The starting design, a 69-residue helical minibinder, lay with its first helix against a largely helical patch of thiol peroxidase from Photobacterium. All structures and binding effects described here came from computation, and none was measured.

Target sequence: MNYISYKNASIAITGVPVNVGEQARQFSLTSVHFSPVTLEHFKGNKLIIYTFPSVDSILCANSIREFNLWAMRFKYITDITVLCVSIDTPFALIRFIESEGLDYIKFASCYHSPIFMHDYNTLISDSIFAGFSARAVICINEKSKIQHHELISHLFDEPDYSAAFKSLIK

Starting binder: GLYTKEQLDVYYLIAEEAAKSDVEKAVNKLEYLYRYLKEHGADPKDIEEALRRKEMAEKLLREKEAKNN

Predicted complex (target, then binder):
């Protein structure tokens, strides 16, 4: 059982433990245009999945912008796709993308398949935040193998962007 | 925008990995970085390091080509 910290409270995370070296688990997410987004769509490509509670949280916006900057810096240098996943509706995601000018990263919603959060061990299971995704980074190589996993357990901590990118470079 | 130190570290790792299979690709990536840093007025130490690494990769490419001839 994993936990995240909010102020002085521990908040439980539930799901199937994610271990480096495992094959990535199947998923069926919903794009901002209401089409399926599956693991197969990324087969043969390097993938960083960033999960988070909601685009409506100011704290999530900062890390999303930073992932966009990293993706921009390496767009022509390496073939890494960043996929940002939350329980937000596709409507909320597309508004956020447009308002922030996020041209270098992709978004998908797990609203239609919330089992994704359990399958990748990001599901907040208690408190008033139950049902949202915790902030986590899962890096999946071109052979669909998990290379890196980070649970961001403290509210104001940032993902280790460098470790995520490094994990996908052979 | 300029590359941060952490981003430069990642860039050099990408170039090193490329050199294992395609040294010319590594040279091209390092040439791009060197020109980018010069054009954007980066810290001279970062420009010098990019040039040094580009020149090392170019030397490796010449040595590989000489052995194949």
């Amino acid at each position: 059982m994993n936990y995240i910290s909010y102020k002085n409270a521990s908040i439980a995370i539930t799901g199937v433990p994610v271990n480096v070296g495992e094959q990535a688990r199947q998923f069926s997410l919903t794009s901002v245009h209401f089409s399926p987004v599956t693991l197969e769509h990324f087969k043969g490509n390097k993938l960083i999945i960033y999960t988070f509670p909601s685009v409506d949280s100011i704290l999530c916006a900062n890390s999303i912008r930073e992932f966009n900057l990293w993706a921009m810096r390496f767009k022509y240098i390496t073939d890494i796709t960043v996929l940002c996943v939350s329980i937000d509706t596709p409507f909320a995601l597309i508004r956020f993308i447009e308002s922030e000018g996020l041209d270098y990263i992709k978004f998908a919603s797990c609203y239609h398949s919330p089992i994704f959060m359990h399958d990748y061990n990001t599901l907040i299971s208690d408190s008033i935040f139950a049902g949202f995704s915790a902030r986590a980074v899962i890096c999946i190589n071109e052979k669909s193998k998990i290379q890196h996993h980070e649970l961001i357990s403290h509210l104001f901590d940032e993902p280790d962007y460098s470790a995520a990118f490094k994990s996908l470079i052979k | 925008g300029l590359y941060t130190k952490e981003q430069l570290d990642v860039y050099y790792l990408i170039a090193e990995e490329a050199a294992k299979s395609d040294v010319e690709k590594a040279v091209n990536k390092l040439e791009y970085l060197y020109r980018y840093l010069k054009e954007h007025g980066a810290d001279p130490k970062d420009i010098e390091e990019a040039l040094r690494r580009k020149e090392m990769a170019e030397k490796l490419l010449r040595e590989k080509e000489a052995k194949n001839n």

The binder's Q7, V10, Y11 and I14 gathered around the target's F74. At one end, binder Y3 met target R73; at the other, binder L13 and E17 met target I169. From the second helix, binder K29 and Y32 reached target I77. This design was the initial baseline, and every change below was made in the binder.

The first mutant combined Y3L, L13Y and K20M. Y3 had hydrogen-bonded to the backbone of target R73, L13 had rested against target K166 and I169, and K20 had no steady partner. The calculation strongly disfavored it and gave no reliable placement. Leucine cannot make tyrosine's side-chain hydrogen bond, though any of the changes could have been responsible.

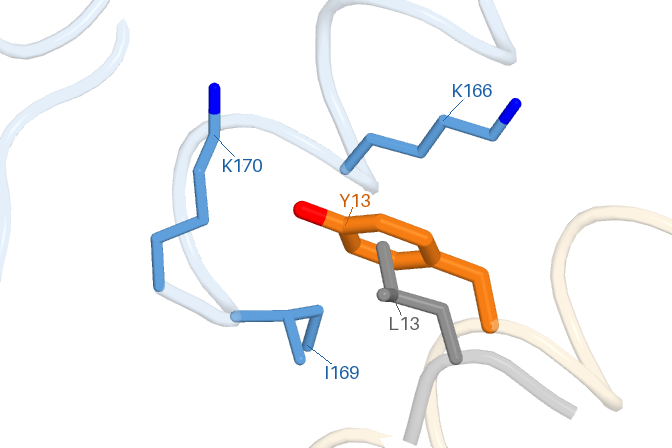
L13Y near target K166, I169 and K170, with the old side chain gray, the new one orange and target residues blue. The close-ups each come from a single predicted structure, whose polar contacts are dashed; a bond that most other predictions lack is treated as absent in the text.

N28E changed a second-helix residue with no lasting target contact. The mutant scored level with the baseline and was set aside. Glutamate found no partner either, which probably explains the indifference.

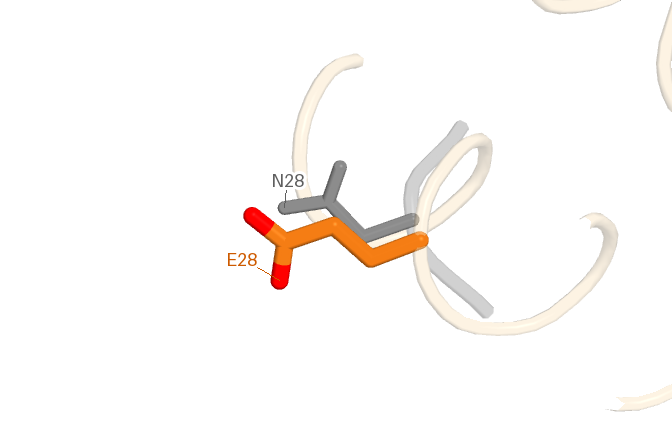
N28E, with no target residue near enough to draw.

Next came Q7M, I14L and E17W together. Q7 had touched target W70 and F74; I14, target F74, I77, T78 and I169; and E17, target I169 and K170. Predicted binding was much weaker, and the binder's position became uncertain. With so much of the contact face altered, the cause could not be assigned.

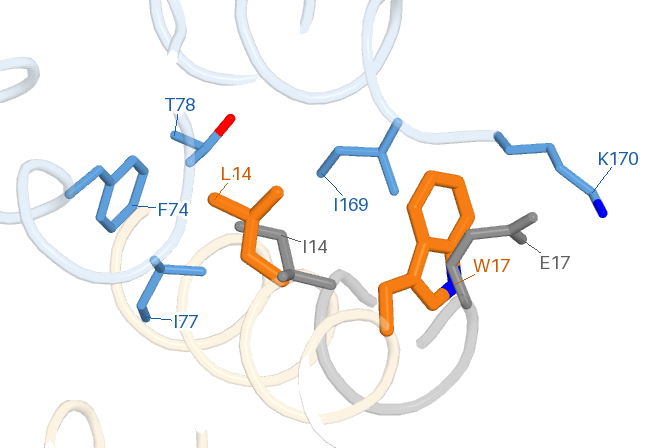
I14L and E17W beside target F74, I77, T78, I169 and K170.

E17D alone shortened the acidic side chain lying against target I169 and K170. The modelled interface deteriorated sharply. Aspartate kept I169 but lost K170, while binder E6 picked up target S162. The charge was unchanged, so reach may have mattered.

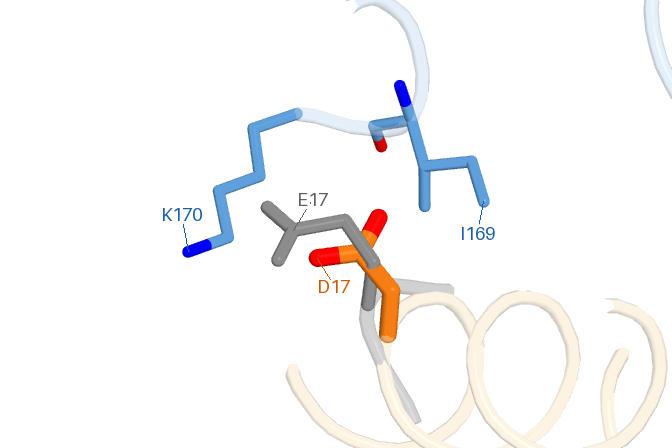
E17D with target I169 and K170.

I14Q put an amide in place of the isoleucine nestled among target F74, I77, T78 and I169. It scored far below the baseline, with no dependable binding arrangement. A polar group was probably costly to bury among these mostly greasy neighbors.

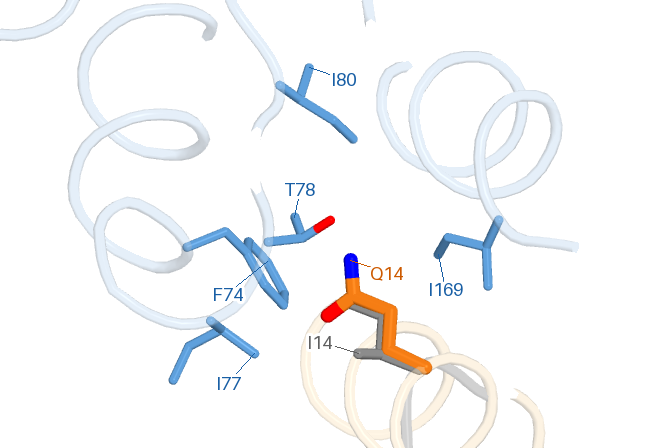
I14Q laid onto the earlier pose, amid target F74, I77, T78, I80 and I169.

E17S exchanged the glutamate beside target I169 and K170 for a small, neutral residue. Predicted binding was far weaker. Serine held no steady contact and the binder sat differently, suggesting that the longer side chain had helped locate this end of the helix.

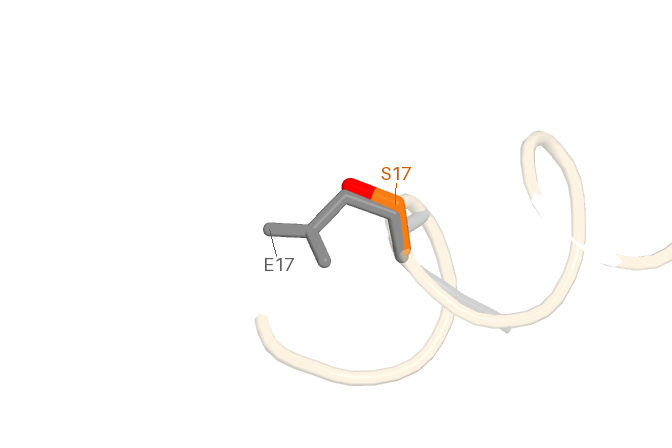
E17S, with the old binder laid onto the new pose and no target residue close enough to show.

Another mutant joined L2V, E6K and N28E. L2 had grazed target R73, E6 had leaned on target W70, and N28 had no stable contact. The calculation favored it, and it became the baseline. The backbones of binder G1 and V2 now hydrogen-bonded to R73, and K6 reached target S162 as well as W70. E28 still had no partner and had been neutral alone, so the gain probably came from position 2, position 6 or both.

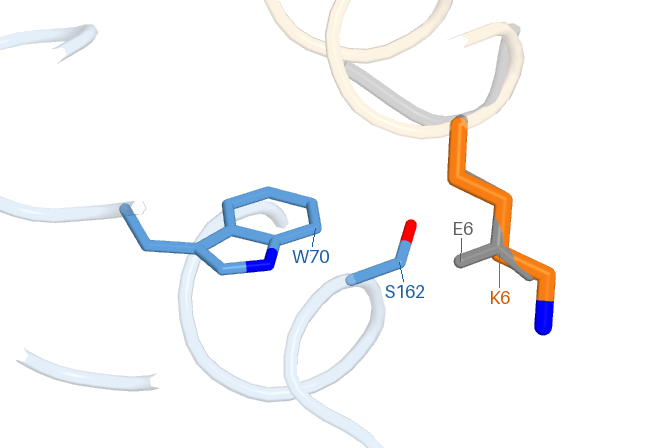
E6K next to target W70 and S162.

E48A removed a charge from the third helix, where it had no regular contact with the target. Predicted binding was essentially unchanged, and the baseline stood. Alanine made no contact either. The hydrogen bond from binder V2 to target R73 disappeared, hinting that this bond alone counted for little.

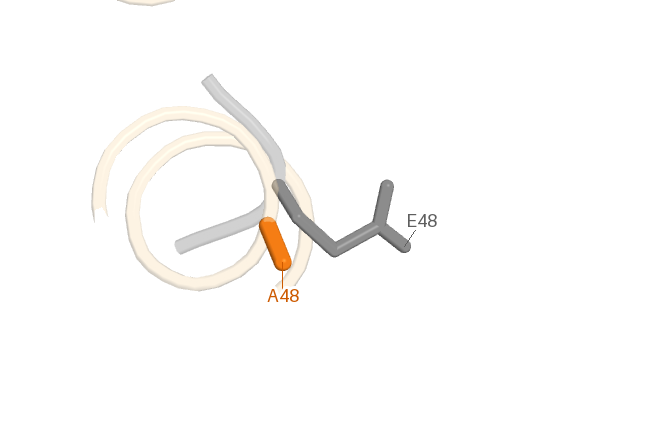
E48A, with no target residue within drawing range.

G1Q, Y3D and E17W altered both ends of the site. G1 and Y3 had hydrogen-bonded to target R73, and E17 had met target I169 and K170. The mutant scored far below the baseline and could not be placed with confidence. Losing the tyrosine ring or adding tryptophan's bulk might have hurt, but neither was tested alone.

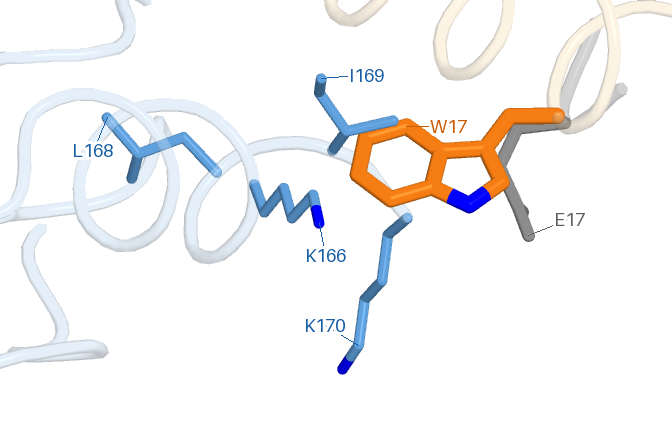
E17W laid onto the earlier pose, near target K166, L168, I169 and K170.

I14L was then tried by itself, at the residue touching target F74, I77, T78 and I169. The modelled interface deteriorated greatly. Leucine kept the other contacts but lost F74, although binder K29 gained contact with I77. Leucine and isoleucine are isomers, so this hollow seemed to select for shape as well as hydrophobicity.

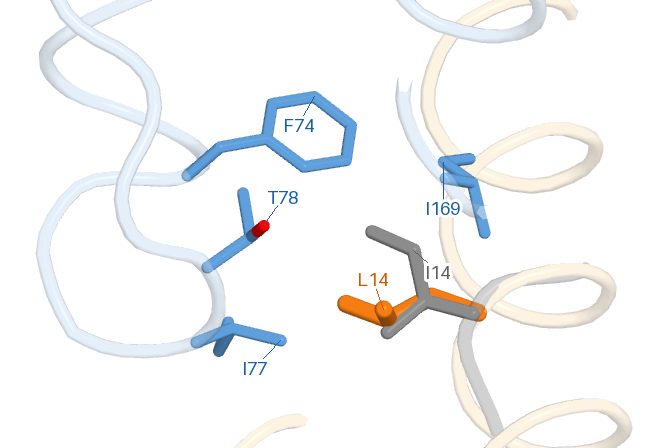
I14L among target F74, I77, T78 and I169.

V2E, V10K and Y36H came as a set. V2 had bonded through its backbone to target R73, Y36 had brushed that same arginine, and V10 had sat among target W70, F74, S162 and K166. The calculation heavily disfavored the set, leaving the pose unresolved. Burying a lysine against aromatic rings and near another lysine was one plausible cause.

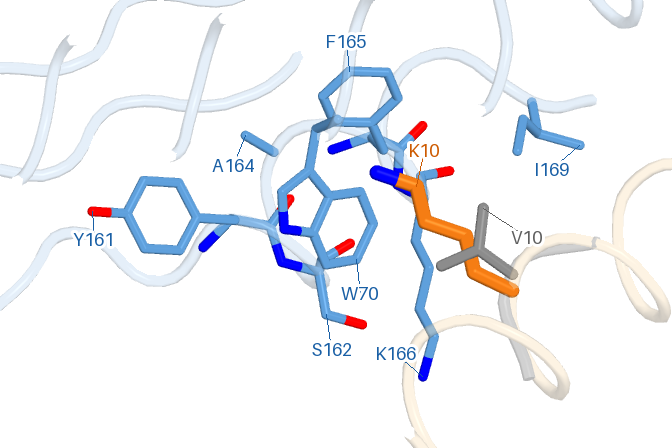
V10K laid onto the earlier pose, with target W70, S162, F165 and K166 among its neighbors.

The following mutant carried L13A, E17D and V23P. L13 had contacted target K166 and I169, E17 had contacted target I169 and K170, and V23 had no steady partner. It scored below the baseline. A13 only skimmed I169, P23 stayed clear of the target, and D17 this time kept both contacts. Aspartate's earlier result made it a suspect, but a lost K170 contact could not be the explanation here.

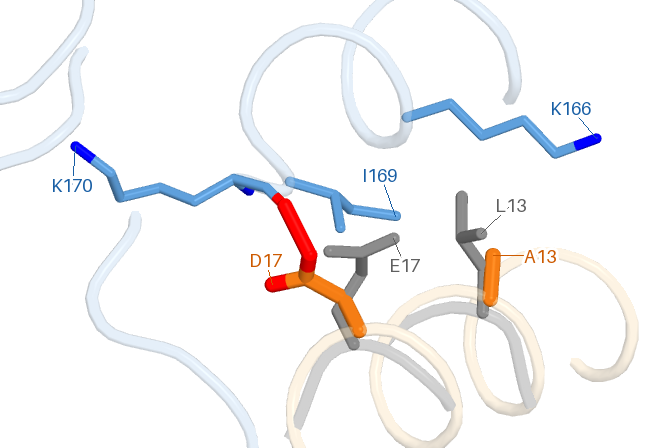
E17D and L13A facing target K166, I169 and K170.

V2I, K6R and L13Y enlarged the residues that had met target R73, W70 with S162, and K166 with I169, respectively. Predicted binding was weaker. Y13 preserved leucine's contacts, but R6 lost S162, and the backbone hydrogen bonds from binder positions 1 and 2 to R73 both vanished. A looser N-terminus may have contributed.

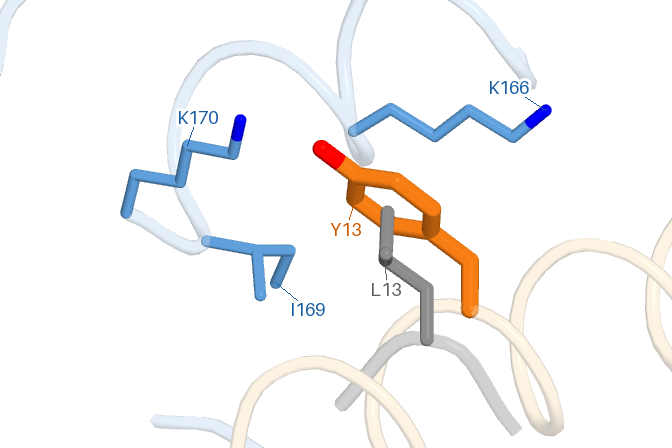
L13Y alongside target K166, I169 and K170.

K6D, L13A and I14M were tested together. K6 had lain against target W70 and S162, L13 against target K166 and I169, and I14 against target F74, I77, T78 and I169. The modelled interface improved, and this became the baseline.

D6 and A13 made only glancing contact, while M14 kept all of isoleucine's partners and added target F165. Binder Q7 gained a hydrogen bond to target R73. Binder K29 moved its hydrogen bond from the backbone of target I77 to that of Y76, also resting against that residue, and binder Y32 left I77. Flexible methionine may have filled the hollow better, though its contribution was not isolated.

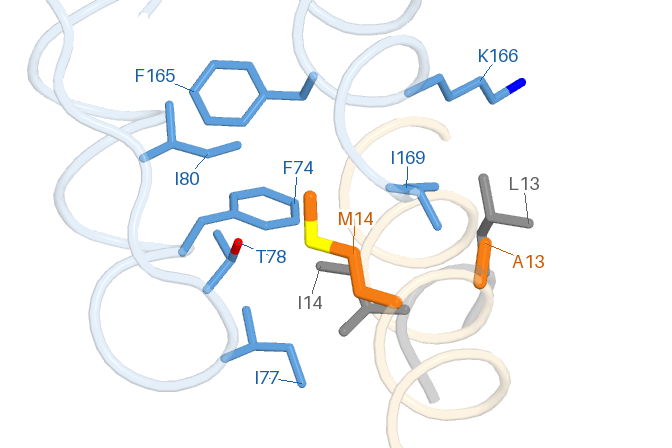
I14M and L13A, with target residues including F74, I77, T78, F165 and I169.

Q7N, V10I and Y32F were chemically conservative changes. Q7 had touched target W70 and F74 and bonded to R73; V10 had met target W70, F74, S162, F165 and K166; and Y32 had rested on target Y76. Predicted binding was much weaker, with no trustworthy pose. A shorter amide might have missed R73, or isoleucine might have crowded valine's space.

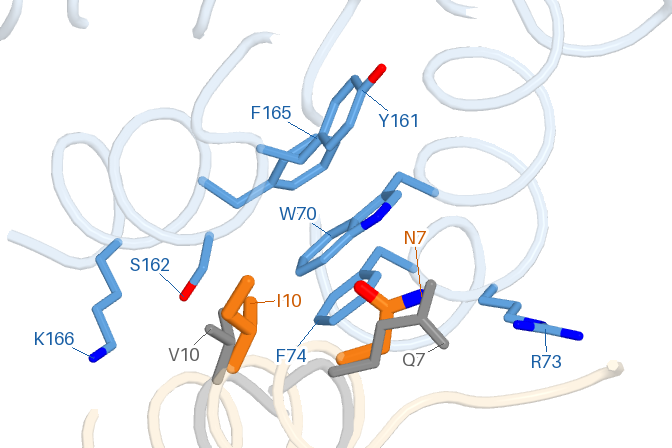
V10I and Q7N laid onto the earlier pose, near target W70, R73, F74, F165 and K166.

A18I enlarged a first-helix alanine that had no consistent target contact. The mutant scored above the baseline and replaced it. I18 reached target I77, probably extending the hydrophobic contact one helical turn beyond binder M14.

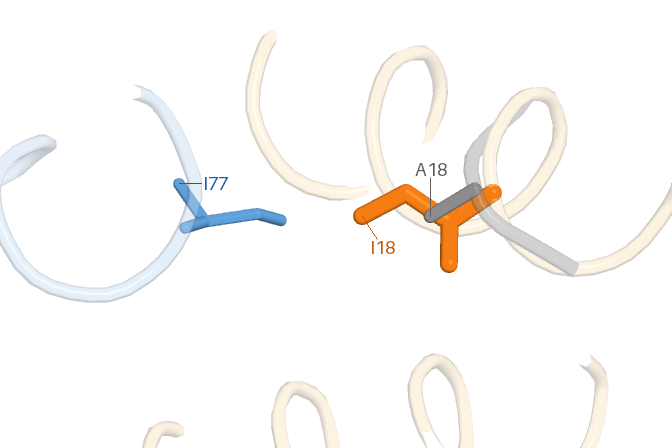
A18I with target I77.

K25R swapped one basic residue for another at a second-helix position lacking a steady partner. The calculation showed no real preference, and the change was not kept. Arginine just brushed target I77, apparently too lightly to matter.

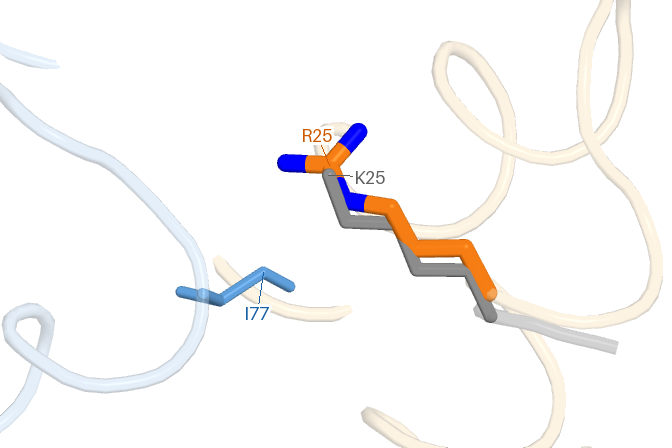
K25R near target I77.

V10W, A15D and K29L followed. V10 had sat among target W70, F74, S162 and K166, A15 had grazed target I77, and K29 had touched target Y76 and I77 while bonding to the Y76 backbone. The calculation strongly disfavored the mutant and settled on no clear pose. Crowding, a charge beside I77 and the loss of lysine's hydrogen bond were all possible causes.

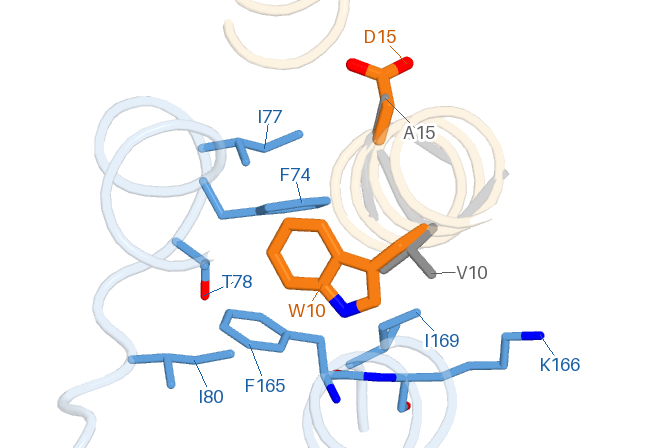
V10W and A15D laid onto the earlier pose, by target F74, I77, F165, K166 and I169.

M14E, I18L and K29F changed residues that had all touched target I77. M14 had also met target F74, T78, F165 and I169, and K29 had bonded to target Y76. The mutant scored far below the baseline, and its placement was unreliable. A buried charge at position 14 was a likely contributor, in keeping with the glutamine result.

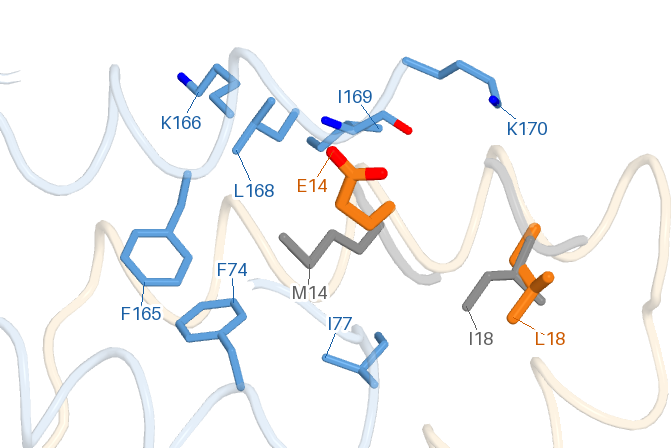
M14E and I18L laid onto the earlier pose, near target F74, I77, F165 and I169.

The best design overall was therefore the A18I mutant, which differed from the start by L2V, E6D, L13A, I14M, A18I and N28E. Its interface was confidently modelled, and its predicted binding was far stronger than the starting design's.

Final binder: GVYTKDQLDVYYAMAEEIAKSDVEKAVEKLEYLYRYLKEHGADPKDIEEALRRKEMAEKLLREKEAKNN

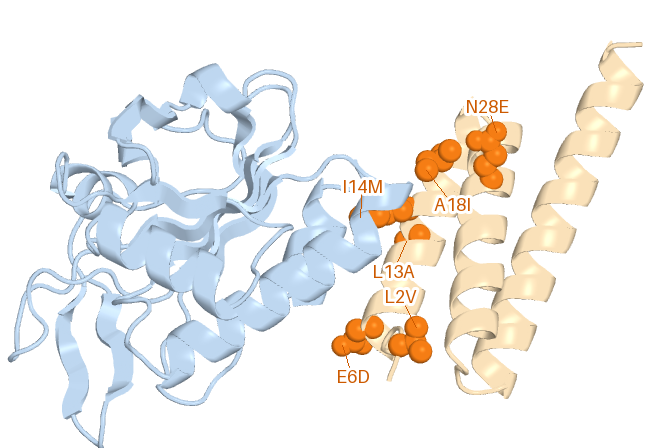
The whole final complex, with the target pale blue, the binder pale orange and side chains that differ from the start shown as orange spheres.

For this target, the predictions favored a closely fitted hydrophobic face against its F74, I77, F165 and I169. On the binder, that meant methionine or isoleucine at 14 and isoleucine at 18, supported by a compact valine at 10 and tyrosine at 11, which was never varied. Glutamate was preferred at 17, beside target I169, while position 13 could shrink to alanine.

Around that core, the favored designs made hydrogen bonds from the binder's N-terminal backbone, Y3 and Q7 to target R73, and from binder K29 to the backbone of target Y76, with binder Y32 alongside. The evidence for these residues, and for V10, came from combined changes and was less certain.

The predictions argued most directly against leucine or a polar residue at binder position 14 and a shorter side chain at 17, and more tentatively against bulk or charge at 10. Changes on their own at 25, 28 and 48, outside the main interface, made little predicted difference.